Client: The target is an HNH endonuclease from Nocardia, possibly just one domain of it: MSTDRDRVAEVLSRIDAANARIERTGELGEQVGGGRAPSRSATFKCASADLHIATQARNQLLIDMVGDAESVPAELAAQLRMTGRHAASVLQIARTGTEQLQRHTFGFITTK

The starting minibinder is: SGPLTIREVREIVAAIDPMVEQLKEPNGYPQAGMLKQFMDEVEGQLVAQLAAATDPDEIRELRRALRRLRRIMRRFRRVVRALRRARA

A model of the two together, with the target as the first chain:
């Protein structure tokens, strides 16, 4: 479907753009895994928020495109640059996950 | 929101484990910051619930969940370090 392919291309482009902005800051690396909260530039903070929102949008598109299917087709997961296991985890969260998992994964509660 | 049930606690902690593995996928590494923030929020919630808990069974299960989460957070740090090294 050309509309679905356009939606996939758009969301992946948003993810790539946000990742590129984060990478250009040079701030991603060493402090993420440390115990202390890193000091971050405004650019890093904005790009990280964009990445979060774009990732949630990818996950929303996944559950929209999978519809009522019992599992995520391998072709759909690949189109979204996800492993089959990753895509299956996202679908499971959408259908039976806790509100916390749904808010993190999608930006909203999917079971209401 | 309100406090998490023990079932929800177990479910959330169990779901975080594969999220650490997902960092290893192409373009996964920049997601590490968001995952760390989420794990820190969950840990904070569990610590708060443990401090307020009076039921011995609930206390035991919250402590168990915290131990599991902290184990996952240690693995997270190792995965991040390895991915950073691979990018150098």
């Amino acid at each position: 479907m050309s509309t679905d392919r356009d939606r996939v291309a758009e969301v992946l482009s948003r993810i790539d753009a946000a990742n590129a902005r984060i990478e250009r800051t040079g701030e991603l690396g060493e402090q993420v895994g440390g115990g202390r909260a890193p000091s971050r530039s405004a650019t890093f903070k904005c790009a990280s928020a964009d990445l979060h929102i774009a990732t949630q949008a990818r996950n929303q598109l996944l559950i929209d495109m999978v519809g009522d299917a019992e599992s995520v087709p391998a072709e759909l997961a690949a189109q979204l640059r996800m492993t089959g296991r990753h895509a299956a985890s996202v679908l499971q969260i959408a259908r039976t996950g806790t509100e916390q998992l749904q808010r993190h994964t999608f930006g909203f509660i999917t079971t209401k | 929101s309100g406090p998490l049930t023990i079932r929800e606690v177990r479910e959330i902690v169990a779901a975080i484990d594969p999220m650490v593995e997902q960092l290893k996928e192409p373009n996964g590494y920049p997601q590490a910051g968001m995952l760390k923030q989420f794990m820190d929020e969950v840990e904070g919630q569990l610590v708060a619930q443990l401090a307020a808990a009076t039921d011995p069974d609930e206390i035991r299960e919250l402590r168990r969940a915290l131990r599991r989460l902290r184990r996952i957070m240690r693995r997270f740090r190792r995965v991040v370090r390895a991915l950073r090294r691979a990018r150098a």

Consultant: Every structure and outcome here reflects how a predictive model sees the interface, and none is a laboratory measurement.

Client: The binder's Gly33, in helix 2, only grazes the target's Val32. Is Gly33→Pro predicted to be a gain-of-affinity mutation?

Consultant: Yes, predicted affinity improves. Pro33 rests against the target's Leu28 and Phe44, probably supplying a compact nonpolar surface that glycine lacks. It becomes part of the parent sequence.

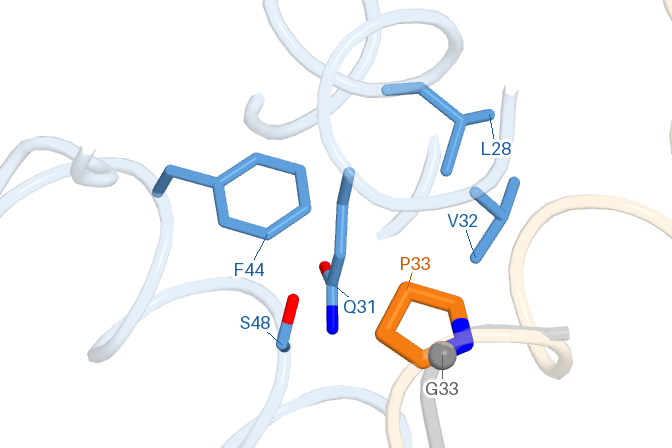
Gly33→Pro near the target's Leu28, Val32 and Phe44, with the old side chain gray, the new one orange and target residues blue. Each close-up shows one of several predicted models, with close polar atoms joined by dashes; the text follows the consensus of the predictions, so the two can differ.

Client: Binder Leu4 touches target Gln100, Gln22 hydrogen-bonds to target His86, and Met34 lies against target His52. Does Leu4→Arg + Gln22→Arg + Met34→Lys make the modelled binder less effective?

Consultant: Yes, far less effective, with no reliable predicted placement on the target. Added positive charge may suit these sites poorly, but no single mutation can be blamed.

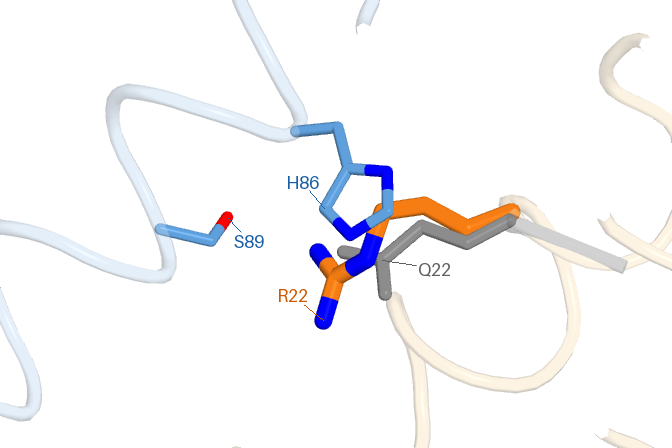
Gln22→Arg beside the target's His86 and Ser89, overlaid on the parent's pose.

Client: In binder helix 1, Ala15 meets target Leu101 and Met19 meets His104, while Glu25, in the following loop, hydrogen-bonds to Thr83 and His86. With Ala15→Val + Met19→Thr + Glu25→Pro, do we lose predicted affinity?

Consultant: Yes, it falls sharply, and the model settles on no trustworthy arrangement. Valine and threonine are branched near the backbone and suit helices less well, and proline cannot make glutamate's hydrogen bonds. Any of these could contribute.

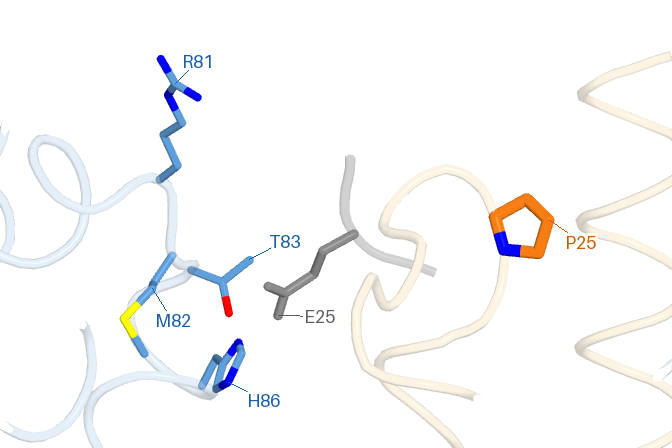
Glu25→Pro near the target's Thr83 and His86, overlaid on the parent's pose.

Client: Binder Gln31 touches target Leu51 and hydrogen-bonds to Thr55. In helix 3, Val80 touches target Val32 and Arg81 has no lasting contact. Is Gln31→Met + Val80→Gln + Arg81→Tyr a computed gain?

Consultant: No, predicted affinity is about unchanged, so the parent stays. Met31 lies against the target's Leu51, His52 and Thr55, perhaps offsetting the lost hydrogen bond. Gln80 only brushes the target's Gln31, Tyr81 finds no partner, and binder Phe76 leaves Val32.

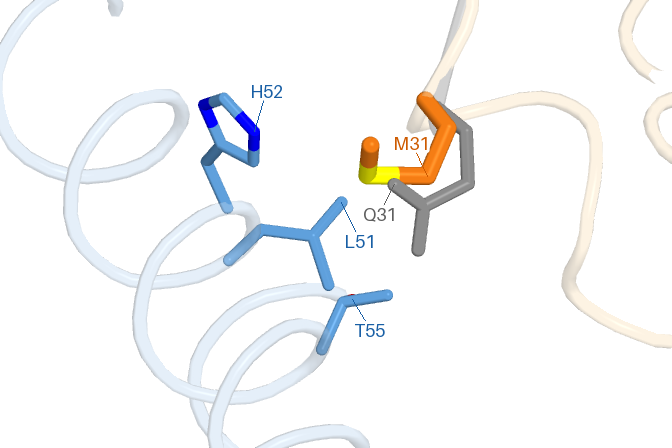
Gln31→Met with the target's Leu51, His52 and Thr55.

Client: Ile12, in binder helix 1, sits against the target's Thr98, Gln100 and Leu101. Does Ile12→His render the binder less effective in the model?

Consultant: Yes, predicted binding is weaker. His12 keeps those neighbors and even hydrogen-bonds to Thr98, while binder Val80 loses target Val32. A polar ring probably fits beside Leu101 less well than isoleucine's hydrocarbon does.

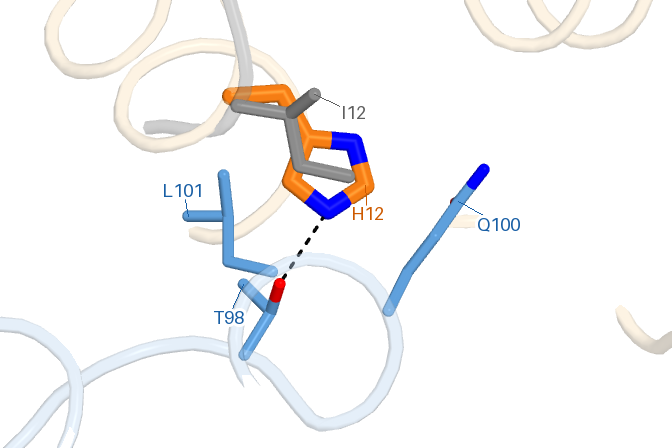
Ile12→His among the target's Thr98, Gln100 and Leu101.

Client: Binder Ala15 touches target Leu101, Pro18 has no steady partner, and Glu25 bonds to Thr83 and His86. If we make Ala15→Tyr + Pro18→Phe + Glu25→Tyr, is affinity expected to drop?

Consultant: Yes, predicted affinity falls. Tyr15 reaches the target's Ile93, Leu101 and His104, Phe18 reaches Arg85, His86 and Ser89, and Tyr25 keeps only Thr83, without a hydrogen bond. The rings may displace helix 1, since binder Ile12 loses Thr98, Met19 moves from His104 to His86, and Gln22 bonds to Thr83 instead of His86.

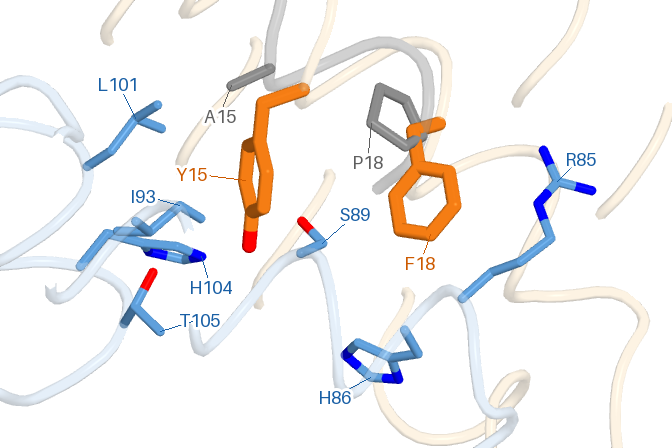
Ala15→Tyr and Pro18→Phe with the target's Arg85, His86, Ser89, Ile93, Leu101 and His104.

Client: Binder Lys36 skims target Val32, Val80 rests on it, and Phe38 in helix 2 contacts Gln100, Leu101 and His104. Does Lys36→Glu + Phe38→His + Val80→Ile gain affinity in the prediction?

Consultant: No, it greatly reduces predicted affinity, leaving no dependable pose. Putting another polar ring beside Leu101 is a plausible cause, though the charge reversal and the larger isoleucine cannot be excluded.

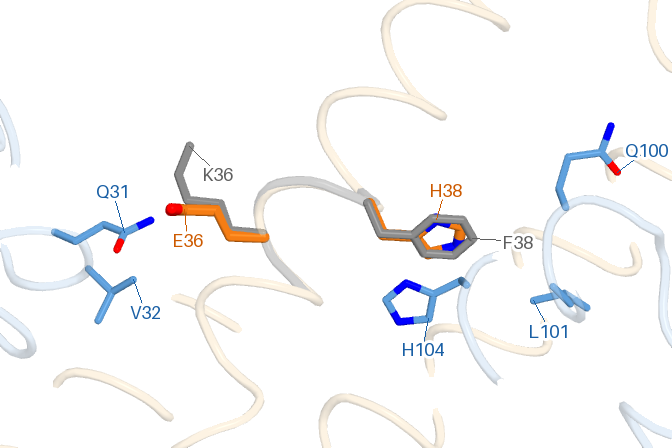
Lys36→Glu and Phe38→His near the target's Val32, Gln100, Leu101 and His104, overlaid on the parent's pose.

Client: Arg84, in binder helix 3, hydrogen-bonds to the backbone of target Gly29. Does Arg84→Asn make the modelled binder less effective?

Consultant: No, it is predicted to be about equally effective. Asn84 still touches Gly29 without the bond, and binder Phe76 slips off target Val32. Both lost interactions seem dispensable.

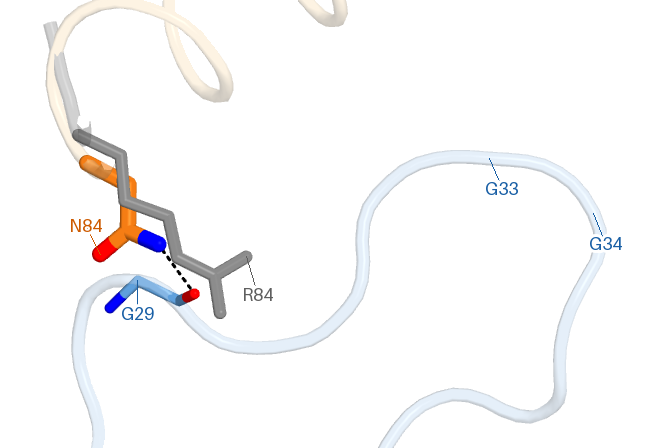
Arg84→Asn near the target's Gly29, Gly33 and Gly34.

Client: Back to binder Gln31, with its Leu51 contact and Thr55 hydrogen bond. If this step makes Gln31→Met alone, do we lose predicted affinity?

Consultant: No, it is kept, and so is the parent. Methionine again covers the target's Leu51, His52 and Thr55, suggesting that nonpolar contact serves about as well as the bond.

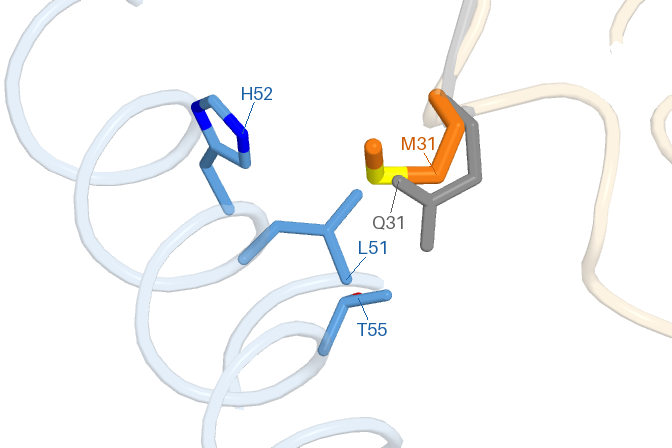
Gln31→Met alone, beside the target's Leu51, His52 and Thr55.

Client: Along binder helix 2, Gln31 meets target Leu51 and Thr55, Pro33 meets Leu28 and Phe44, and Met34 meets His52. Is Gln31→Glu + Pro33→Phe + Met34→Lys a predicted gain?

Consultant: No, computed affinity is essentially unchanged. Glu31 forms a salt bridge with target Arg58, Phe33 contacts the target's Gln31, Val32, Phe44 and Ser48, and Lys34 stays on His52. Binder Asp17 pairs with target Arg85, while Glu25 loses its hydrogen bonds, so gains and losses may cancel.

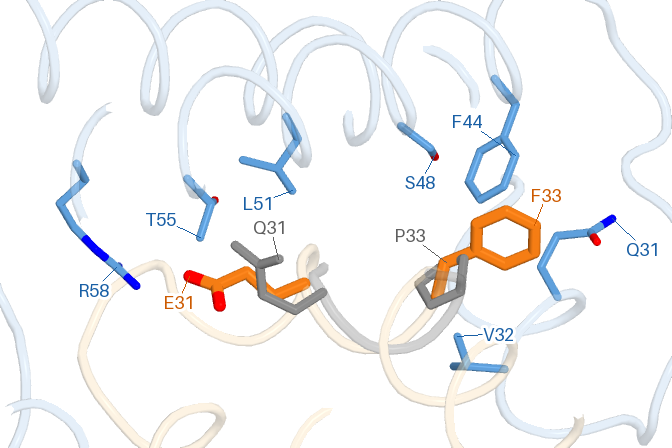
Pro33→Phe and Gln31→Glu with the target's Val32, Phe44, Ser48, Thr55 and Arg58.

Client: Binder Ala15 and Phe38 both touch target Leu101, Phe38 also meets Gln100 and His104, and Glu25 bonds to Thr83 and His86. Does Ala15→Leu + Glu25→Gln + Phe38→Leu leave the binder less effective in the model?

Consultant: Yes, predicted binding is much weaker, and no convincing complex emerges. Reshaping two side chains around Leu101 may spoil the fit. The loss of Glu25's charge could matter too, although the previous step tolerates losing its hydrogen bonds.

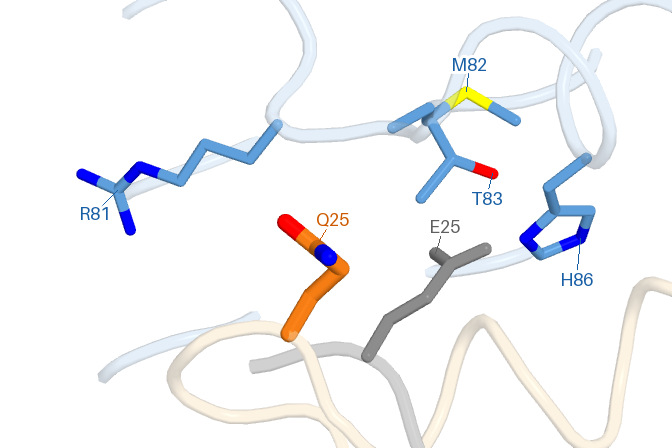
Glu25→Gln near the target's Thr83 and His86, overlaid on the parent's pose.

Client: Binder Met34 leans on target His52. With Met34→Gln, do we lose computed affinity?

Consultant: No, it holds about level, and the parent stands. Gln34 keeps His52 and adds a hydrogen bond to target Ser48. Such a bond may be worth little more than the bonds to water it replaces.

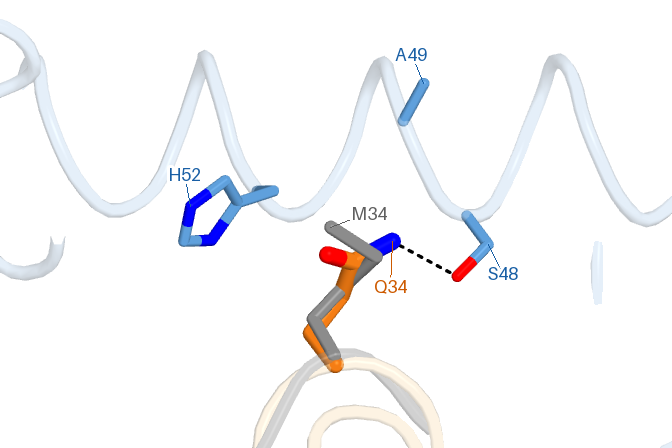
Met34→Gln with the target's Ser48, Ala49 and His52.

Client: Arg81, in binder helix 3, has no persistent target contact. Is Arg81→Thr expected to raise affinity?

Consultant: No, predicted affinity is about the same. Thr81 also finds no partner, so the position probably lies outside the working interface. Binder Phe76 again loses target Val32 at no evident cost.

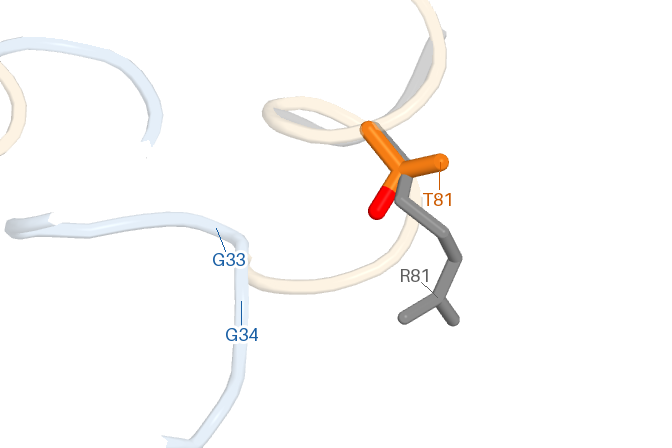
Arg81→Thr with the target's Gly33 and Gly34.

Client: Binder Glu11 in helix 1 touches target Thr98, Asn27 in the loop grazes Asn19, and Pro30 in helix 2 touches Asn19 and Leu28. Does Glu11→Gln + Asn27→Asp + Pro30→Tyr make the modelled binder less effective?

Consultant: No, it is predicted to be more effective, and all three mutations enter the parent sequence. Tyr30 spreads across the target's Asn19, Ile22, Glu23 and Leu28 and hydrogen-bonds to Glu23. Gln11 keeps Thr98 and bonds to the backbone of target Thr96, and binder Met34 gains Ser48. Asp27 sits near target Asp16, a potentially repulsive pairing. The tyrosine is an appealing explanation, but its contribution is not isolated.

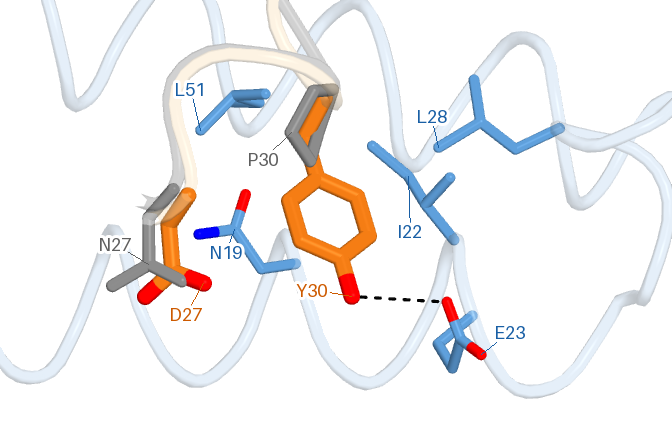
Pro30→Tyr and Asn27→Asp near the target's Asn19, Ile22, Glu23 and Leu28.

Client: In this new parent, binder Pro33 still rests on target Leu28 and Phe44. If we make Pro33→Met, do we lose predicted affinity?

Consultant: Yes, it falls. Met33 keeps Phe44 but trades Leu28 for Arg40. Binder Asp17 and Pro18 engage target Arg85, while Leu4 leaves Gln100 and the Gln22 bond to His86 and Glu25 bond to Thr83 disappear. The long, flexible side chain may shift how the whole binder sits.

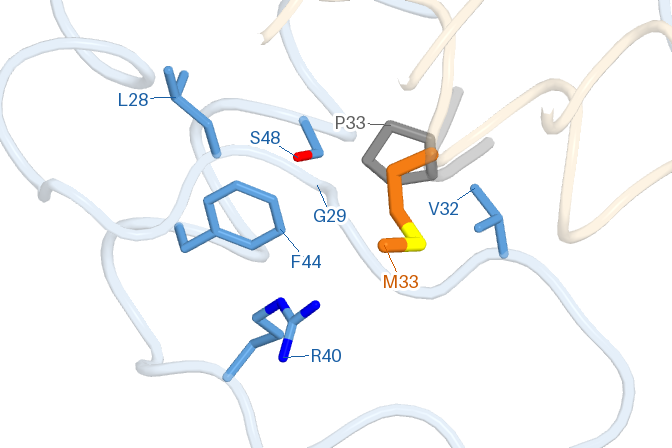
Pro33→Met near the target's Leu28, Arg40 and Phe44.

Client: At that same site against Leu28 and Phe44, is Pro33→Ala a predicted gain?

Consultant: No, modelled affinity is about unchanged, so proline stays. Ala33 touches only Phe44, and binder Arg84 loses its bond to target Gly29. A small side chain reaching Phe44 appears sufficient.

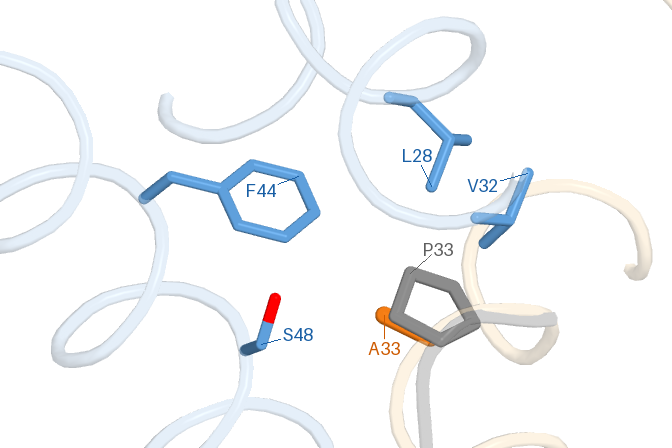
Pro33→Ala with the target's Leu28, Val32, Phe44 and Ser48.

Client: Phe76, in binder helix 3, now makes only glancing contact with target Val32. Does Phe76→Arg make the binder less effective in the prediction?

Consultant: No, it is predicted to be about equally effective. Arg76 has no steady partner, and binder Phe38 picks up target Gln100. The ring at 76 probably adds little to the interface.

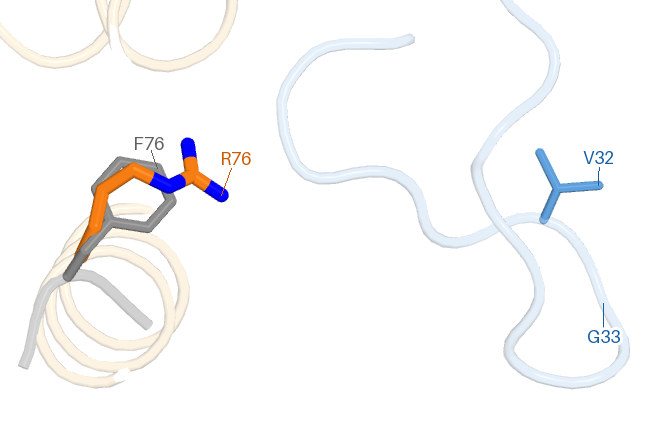
Phe76→Arg near the target's Val32 and Gly33.

Client: Binder Leu4 touches target Gln100, Tyr29 in helix 2 touches Leu28, and Pro33 touches Leu28 and Phe44. With Leu4→Tyr + Tyr29→Trp + Pro33→Val, do we lose computed affinity?

Consultant: Yes, predicted affinity falls. Tyr4 keeps Gln100, Trp29 extends to the target's Gly29 and Val32, and Val33 adds Val32. Binder Asp17 pairs with target Arg85 as Glu25 loses its hydrogen bonds. A similar shift is tolerated with Phe33 and its companion mutations, so the contacts don't fully explain this decline.

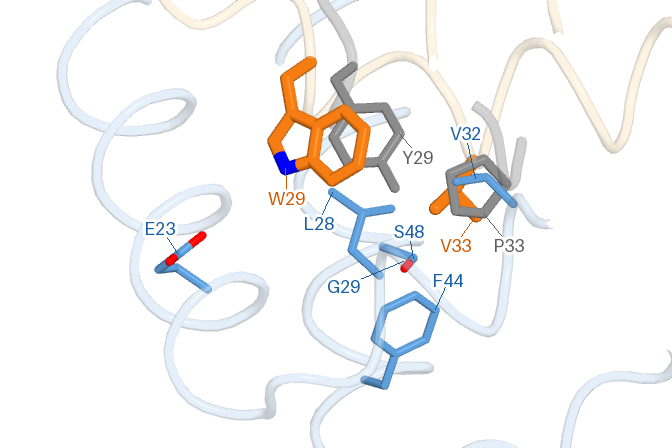
Pro33→Val and Tyr29→Trp near the target's Leu28, Gly29, Val32 and Phe44.

Client: Binder Met34 lies against target Ser48 and His52. Is Met34→Gly a predicted gain-of-affinity mutation?

Consultant: No, predicted affinity is roughly unchanged. Gly34 gives up both contacts and only skims target His104, which suggests that methionine contributes little here.

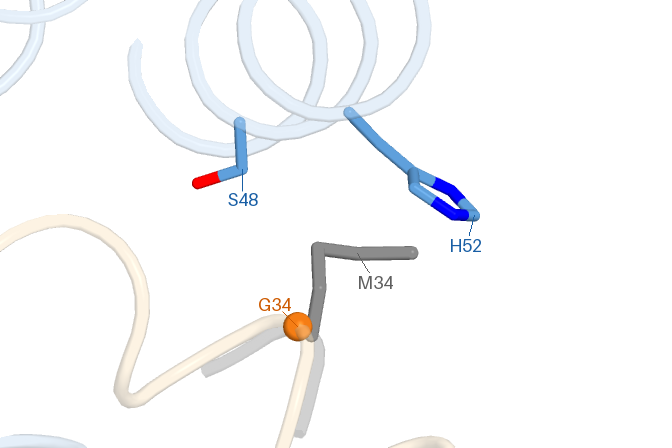
Met34→Gly with the target's Ser48 and His52.

Client: Which design comes out best overall?

Consultant: The one carrying Glu11→Gln + Asn27→Asp + Pro30→Tyr + Gly33→Pro. It has a confidently modelled interface and is predicted to bind far better than the start. Its sequence is: SGPLTIREVRQIVAAIDPMVEQLKEPDGYYQAPMLKQFMDEVEGQLVAQLAAATDPDEIRELRRALRRLRRIMRRFRRVVRALRRARA

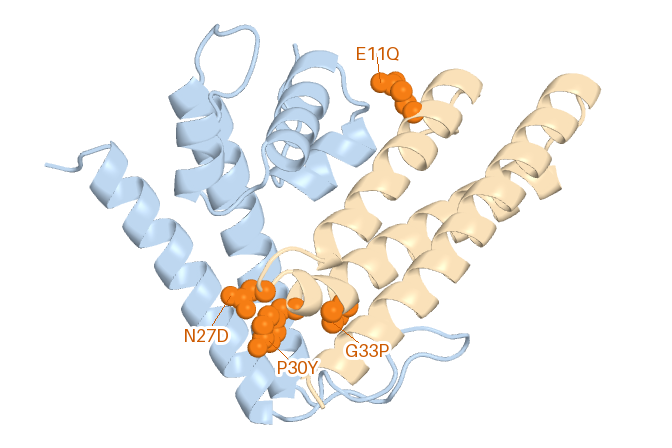
The final complex, with the target pale blue, the binder pale orange and side chains that differ from the start as orange spheres.

Client: So what does this target want from a binder?

Consultant: The predictions favor a closely fitted nonpolar cluster around the target's Leu101 and His104, supplied by binder Ile12, Ala15, Met19 and Phe38. Histidine at 12 is unfavorable on its own, and every combination altering 15, 19 or 38 fares worse, though the blame there is shared.

Around target Leu28 and Phe44, they favor proline or alanine at binder position 33 over glycine or methionine, with phenylalanine tolerated in one combination. They also favor Tyr30 against target Ile22 and Glu23, together with Gln11 and Asp27. Polar Gln22 and Glu25 near target His86 and Thr83 are sensible to retain, although Glu25's hydrogen bonds are not always needed.

Binder positions 31, 34, 76, 81 and 84 accept quite different side chains with little predicted effect. The things to avoid are polar replacements or added bulk around Leu101, and judging a mutation by its new contacts alone, since an extra ring, hydrogen bond or salt bridge often brings no predicted gain.